User: The target is a response regulatory domain-containing protein from a Nitrospirota bacterium.

Target sequence: MSGERILIVEDEAIQGMAAKDVLAKDGYDVMPVPFTGEEAIELIEQSPPDLAIIDITLGDEIDGIQVARHLLKKHKVPIIYLTAHTDDETIDEAKKTEPFGFIYKPCEDRDLLKMVDEALKDTDT

Starting binder sequence: HMSRRFRKFRRQLLREIEESRDDLRALRLLYSDARRIFDMMEEMRGPFSAEEQRAKRELMRRIRELRRAN

Folding the sequences together gives this model.
Amino acid sequence: MSGERILIVEDEAIQGMAAKDVLAKDGYDVMPVPFTGEEAIELIEQSPPDLAIIDITLGDEIDGIQVARHLLKKHKVPIIYLTAHTDDETIDEAKKTEPFGFIYKPCEDRDLLKMVDEALKDTDT
Amino acid sequence: HMSRRFRKFRRQLLREIEESRDDLRALRLLYSDARRIFDMMEEMRGPFSAEEQRAKRELMRRIRELRRAN
Repeated sequence: MSGERILIVEDEAIQGMAAKDVLAKDGYDVMPVPFTGEEAIELIEQSPPDLAIIDITLGDEIDGIQVARHLLKKHKVPIIYLTAHTDDETIDEAKKTEPFGFIYKPCEDRDLLKMVDEALKDTDT
Repeated sequence: HMSRRFRKFRRQLLREIEESRDDLRALRLLYSDARRIFDMMEEMRGPFSAEEQRAKRELMRRIRELRRAN
């Protein structure tokens, strides 16, 4: 299975590029990696993904949960959140978007690939 | 001036340069990664400003100098 469009929203550009490389090597069509929530929203409006991997914490402007909410207004797309160590209130707000799951950073490549595959299979129905 | 996205990446790159300063293999990978990321930034938003171009050149020069020192 290949060709699914993946959006990765990660404000640490080297980490985002590494994740893109892992997914692209496994056959996914990974969109250019936005560095801000604003850039992520612009990309979504141009062409929505089939799955989004979103760092909850995107710095001090538009956070990852806001990006997820924007995407979900018009599209039914599985969300996988990346999270470092964050507070319970932020996790509770993220859960309201009904994401497919959470991955704690740092994560192994195979854990990322497994969850992406599972999330895409779950939406086939 | 420098955009927010350029300043953010510059901050990350400076951290990675310092962490890699004594590791030639890490510096080689960092140089390649930085070039790809700068190229992607220009593809998404167009050419860098003159200030951003000077900063990019200075960062890439620093990595080359560290590679030479190792």

Expert: All structures and binding outcomes here are computed predictions, not measurements.

User: Is binding lower or higher after Q12L in the binder?

Expert: Lower, as predicted. Gln12, in the binder's first helix, hydrogen-bonds to target Glu12 and the backbone of Ala13 and Ile14. Leucine cannot make those bonds, which may be why the variant has no reliable placement. The starting design remains the parent sequence.

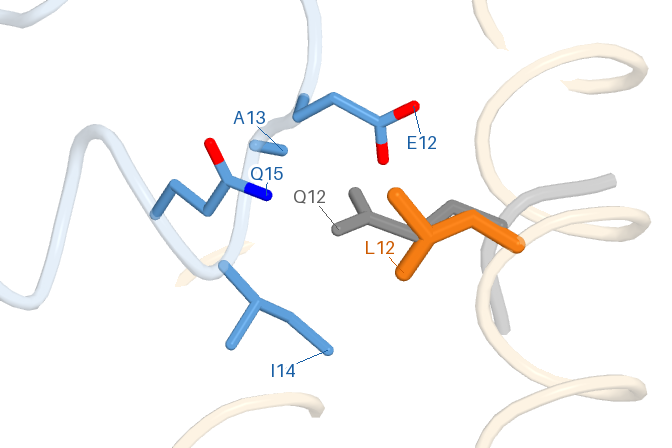
Q12L near target Glu12, Ala13 and Ile14, with the old side chain gray, the new one orange and target residues blue. These views use one predicted model apiece and draw its polar contacts as dashes; some don't hold up in repeat predictions, and the text doesn't count them.

User: Is the M40E variant an improvement over the parent sequence?

Expert: Yes, a predicted improvement, and it is carried forward. Met40, in the second helix, rests against target Met17, Pro32, Val33 and Phe35, whereas glutamate only grazes target Lys20. Elsewhere, binder Lys8 gains a hydrogen bond to the target's Phe35 backbone, and binder Asp33 meets target Met17. An acid near Lys20 may help, though such light contact hardly explains the gain.

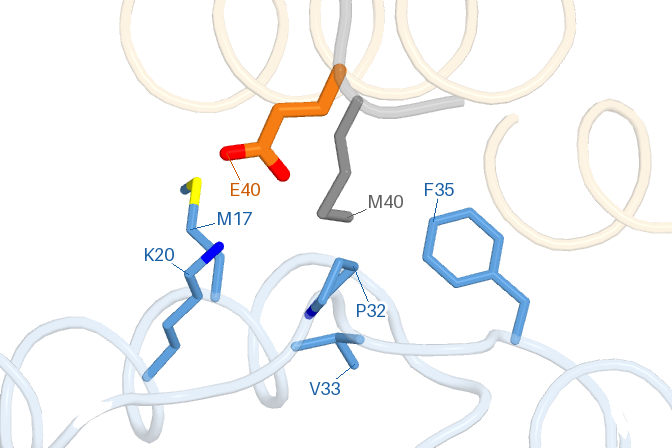
M40E with target Met17, Lys20, Pro32, Val33 and Phe35.

User: What would you expect I37V to do to binding strength?

Expert: Probably weaken it, so Ile37 stays. This second-helix residue sits against target Ala13, Ile14 and Met17, and with valine the modelled docking is uncertain. Being one carbon smaller, valine may underfill that nonpolar patch in this parent sequence.

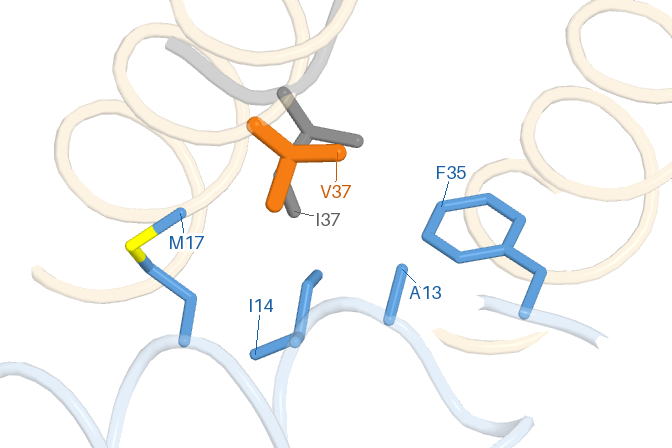
I37V with target Ala13, Ile14, Met17 and Phe35.

User: Does binding go down or up with K8F?

Expert: Down, in the prediction. Binder Lys8, in the first helix, forms a salt bridge with target Asp11 and hydrogen-bonds to the backbone of Phe35 and Leu58. A phenyl ring offers neither charge nor a donor, plausibly why no dependable complex emerges.

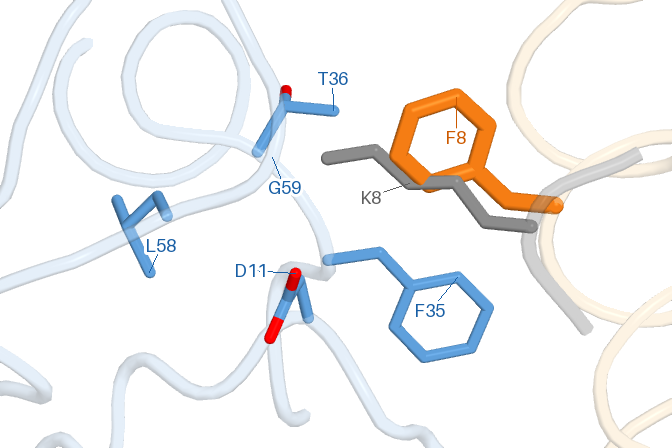
K8F with target Asp11, Phe35 and Leu58.

User: Does K8D together with D33N improve on the parent sequence?

Expert: No, it is a large predicted step backward, with no trustworthy binding arrangement. Aspartate at binder position 8 could repel target Asp11, lysine's former partner. Asparagine removes the charge from Asp33, which lies on target Met17. The two effects cannot be separated.

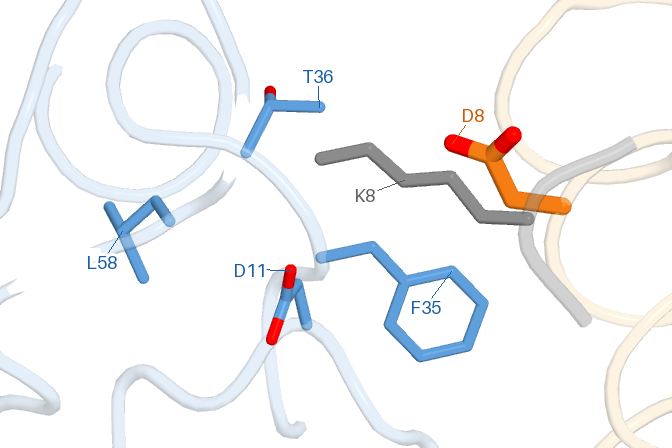
K8D with target Asp11, Phe35 and Leu58.

User: What should R36H do to binding, if anything?

Expert: Probably weaken it. Arg36, in the binder's second helix, lies along target Met17 and forms a salt bridge with Asp21. Histidine is shorter and mostly neutral, so it likely cannot do both jobs, and the variant's position on the target is unresolved.

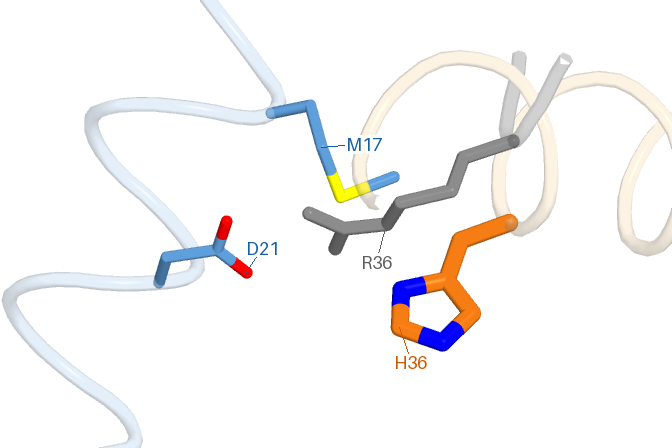
R36H with target Met17 and Asp21.

User: Is binding lower or higher after L30N?

Expert: Much lower, by prediction, with no convincing docked structure. Leu30, in the second helix, only brushes target Ile14, too little to explain such a drop. Asparagine is polar and a poor helix former, so it may disturb the binder itself.

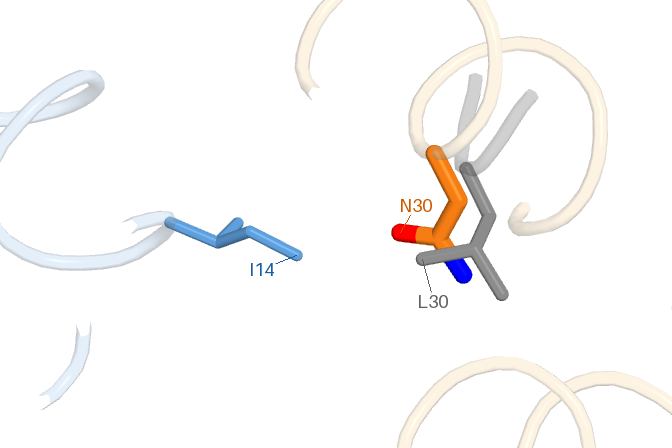
L30N with target Ile14.

User: Is D33M an improvement?

Expert: Yes, a computed improvement, and it joins Glu40 in the parent sequence. Binder Asp33 touches only target Met17, while methionine covers Ile14, Met17 and Ala18. Replacing a charge with a nonpolar chain seems to suit this greasy face of the target's helix. Nearby, binder Phe9 shifts from target Ile14 to Phe35, and binder Gln12 trades its bonds to target Glu12 and Ile14 for one to the Asp11 backbone.

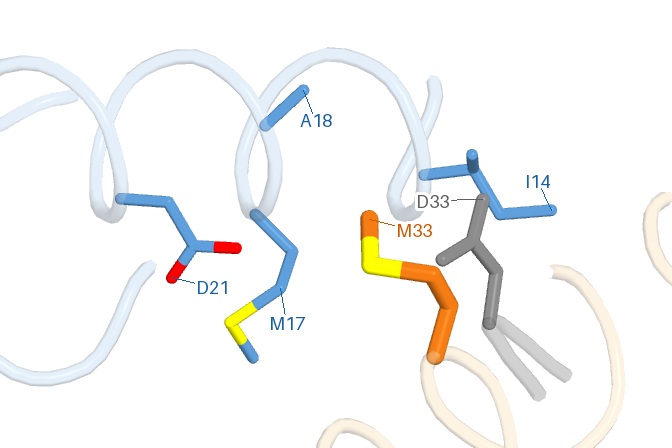
D33M with target Ile14, Met17, Ala18 and Asp21.

User: What would you expect from K8E with R45Y?

Expert: Probably weaker binding. Binder Lys8 now pairs with target Asp60 and bonds to the Phe35 and Leu58 backbone, but glutamate finds no lasting partner. In the second helix, Tyr45 gives up arginine's salt bridge to target Glu42 and instead touches and hydrogen-bonds to Glu39. Losing Lys8 fits the earlier setbacks, though neither substitution is tested alone.

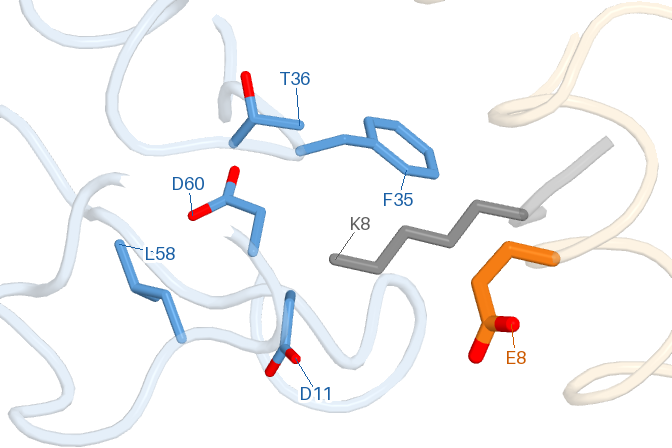
K8E with target Asp11, Phe35, Leu58 and Asp60.

User: Does R4P lower or raise binding?

Expert: It is predicted to lower it. Arg4, early in the first helix, forms a salt bridge with target Asp60, while proline makes no steady contact. Binder Met44 also loses target Pro34. The missing charge or proline's backbone constraint could be responsible.

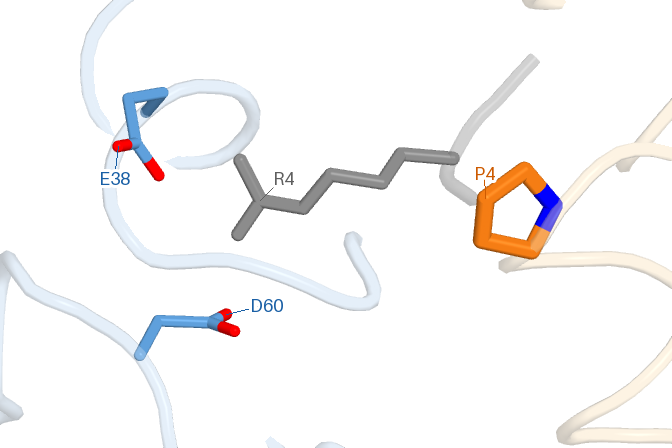
R4P with target Glu38 and Asp60.

User: Is M33L with I37V better than the parent sequence?

Expert: Yes, a large predicted improvement, and both are carried forward. Binder Leu33 retains methionine's contacts with target Ile14, Met17 and Ala18. Val37 keeps target Ala13 and Met17 but exchanges Ile14 for Phe35, while binder Phe9 and Leu30 settle against Ile14.

Valine alone fared worse when position 33 was aspartate, so its effect may depend on its neighbors. The pair may fit the nonpolar patch more snugly, but neither can take sole credit.

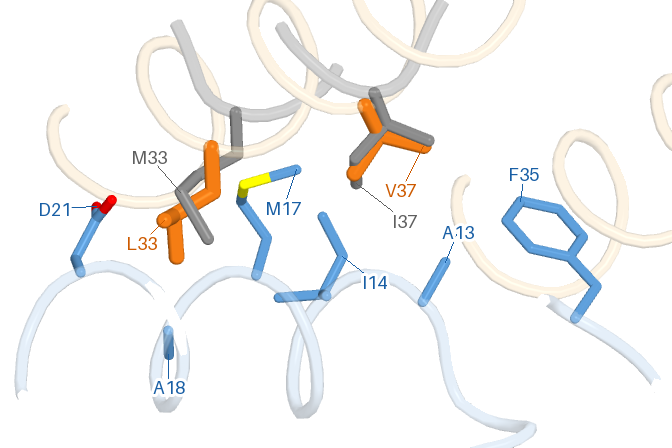
M33L and I37V with target Ala13, Ile14, Met17, Ala18 and Phe35.

User: What is Q12D likely to do to binding?

Expert: Probably weaken it. Binder Gln12 donates hydrogen bonds to the backbone of target Asp11 and Ala13. Aspartate loses them and puts a negative charge beside target Glu12. Together with the leucine result, this suggests the site prefers a neutral donor.

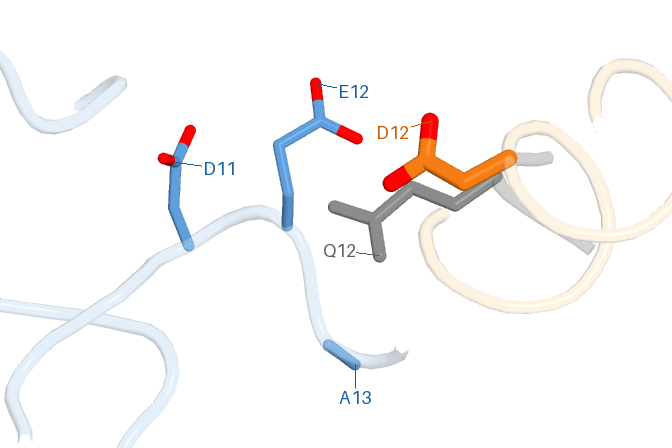
Q12D with target Asp11, Glu12 and Ala13.

User: Is binding lower or higher after R36Y?

Expert: Predicted lower. Tyrosine preserves the contact with target Met17 but loses the salt bridge to Asp21, and binder Val37 slips off target Phe35. As with histidine, a ring seems a poor replacement for arginine's reach and charge.

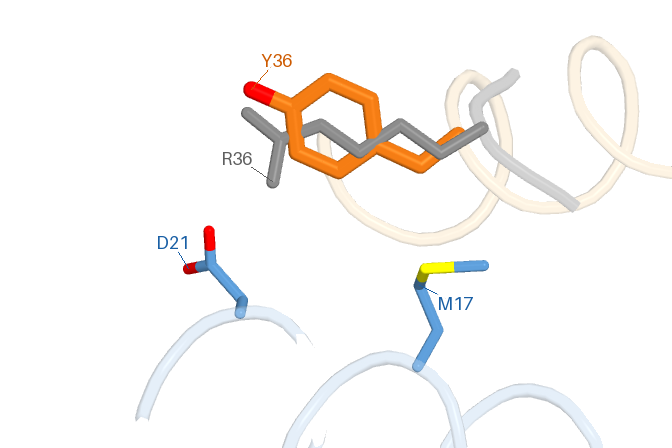
R36Y with target Met17 and Asp21.

User: Does R5Q with R45F improve on the parent sequence?

Expert: No, it is predicted to be on par, so neither is kept. Arg5, in the first helix, touches target Phe35 and pairs with Glu39; glutamine makes just a hydrogen bond to Glu39. Binder Phe45 loses the salt bridge to target Glu42 but leans on Phe35 and Glu39. The new packing may offset the lost charges, or these bridges may matter little.

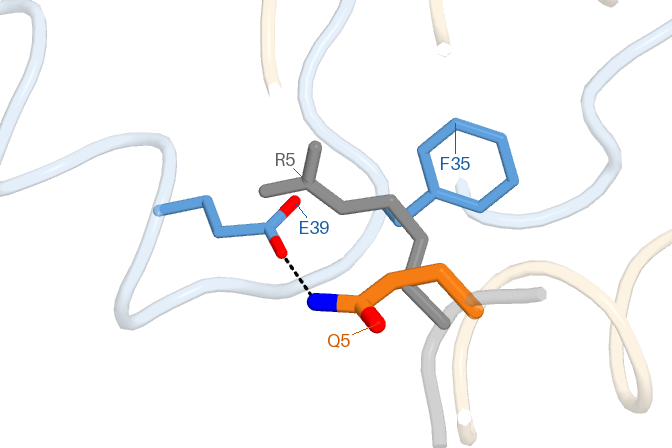
R5Q with target Phe35 and Glu39.

User: What would you expect F9N to do?

Expert: Probably weaken binding greatly. Phe9, in the first helix, spans target Ala13, Ile14 and Phe35. Small, polar asparagine would leave that nonpolar surface poorly covered, consistent with the variant finding no credible seat on the target.

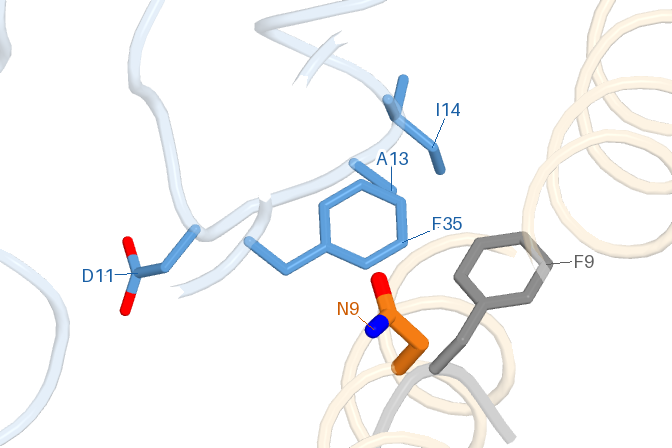
F9N with target Ala13, Ile14 and Phe35.

User: Does binding fall or rise with E40K?

Expert: It falls sharply in the prediction. In the current parent sequence, Glu40 forms a salt bridge with target Lys20, touches Met17 and Pro32, and bonds to the Val33 backbone. Lysine keeps only the backbone bond and moves onto target Phe35, which binder Lys8 and Phe9 both lose. Glutamate beats both methionine and lysine, suggesting that complementing Lys20 matters.

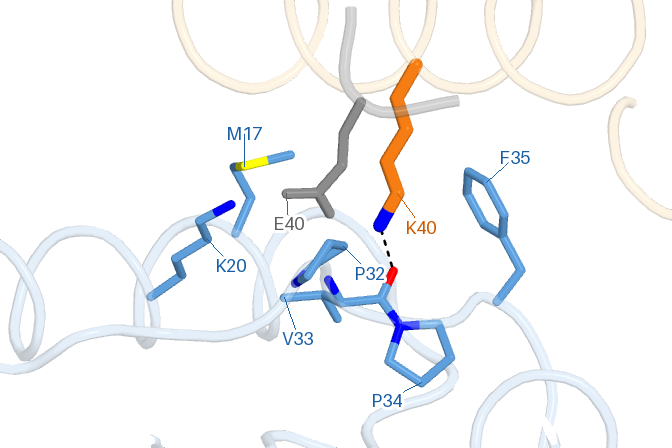
E40K with target Met17, Lys20, Pro32, Val33 and Phe35.

User: Is R45K an improvement?

Expert: No, predicted binding is about the same, and Arg45 stays. Lysine loses the salt bridge to target Glu42 and merely skims Glu39, so that bridge appears dispensable.

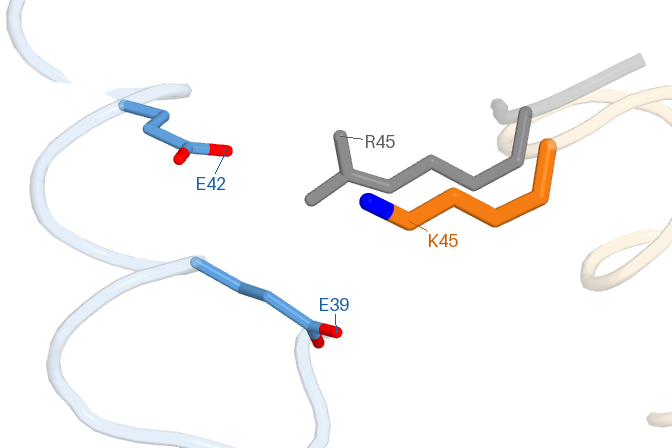
R45K with target Glu39 and Glu42.

User: What should Q12K with L30H do to binding?

Expert: Probably weaken it a great deal, as no well-defined complex is predicted. Lysine may not reproduce binder Gln12's bonds to the target's Asp11 and Ala13 backbone, despite the acids nearby. Histidine puts a polar ring where binder Leu30 meets target Ile14. Either or both could be responsible.

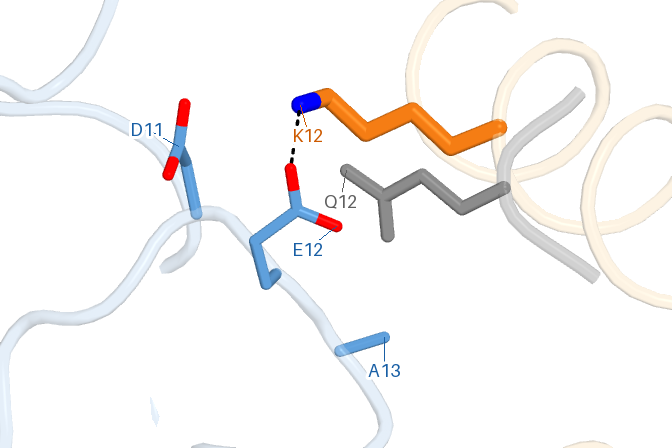
Q12K with target Asp11, Glu12 and Ala13.

User: Is binding lower or higher after L33A with R36V?

Expert: Far lower, as computed, and the binder's placement becomes uncertain. Alanine is probably too small to cover target Ile14, Met17 and Ala18 as leucine does, and valine cannot pair with Asp21. Both shorten side chains lying over target Met17, but their separate costs are unknown.

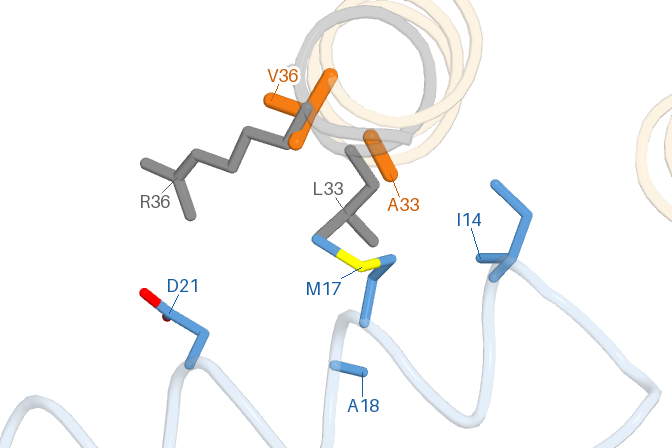
L33A and R36V with target Ile14, Met17, Ala18 and Asp21.

User: Which design is best overall?

Expert: The parent sequence carrying D33L, I37V and M40E relative to the start. It is predicted to bind far better than the starting design, with a confidently modelled interface.

Final sequence: HMSRRFRKFRRQLLREIEESRDDLRALRLLYSLARRVFDEMEEMRGPFSAEEQRAKRELMRRIRELRRAN

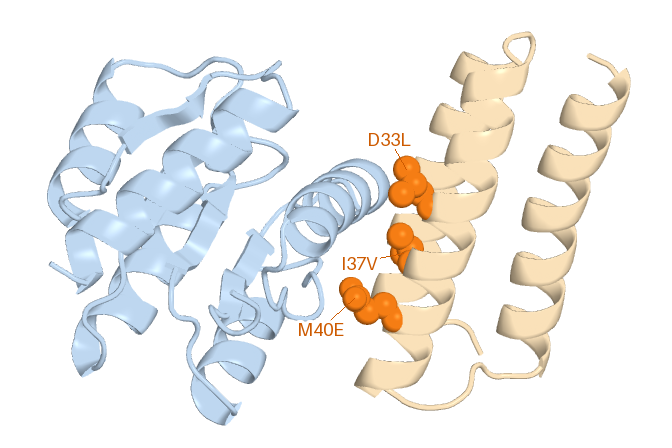
The final complex, with the target pale blue, the binder pale orange and side chains that differ from the start as orange spheres.

User: What does this target want from a binder?

Expert: The predictions favor nonpolar cover for target Ala13, Ile14, Met17, Ala18 and Phe35, supplied by binder Phe9, Leu30, Leu33 and Val37. Valine at 37 is favored only alongside Leu33.

Around that patch, they favor specific polar partners: binder Glu40 for target Lys20, Arg36 for Asp21, and the hydrogen-bond donors Lys8 and Gln12 for the target's backbone. Binder position 45 appears tolerant, and position 5 may be too.

They disfavor small or polar residues on the nonpolar patch, rings in place of Lys8 or Arg36, and proline at position 4. They also argue against matching the target's local charge, whether with acids at binder positions 8 and 12 or lysine at 40.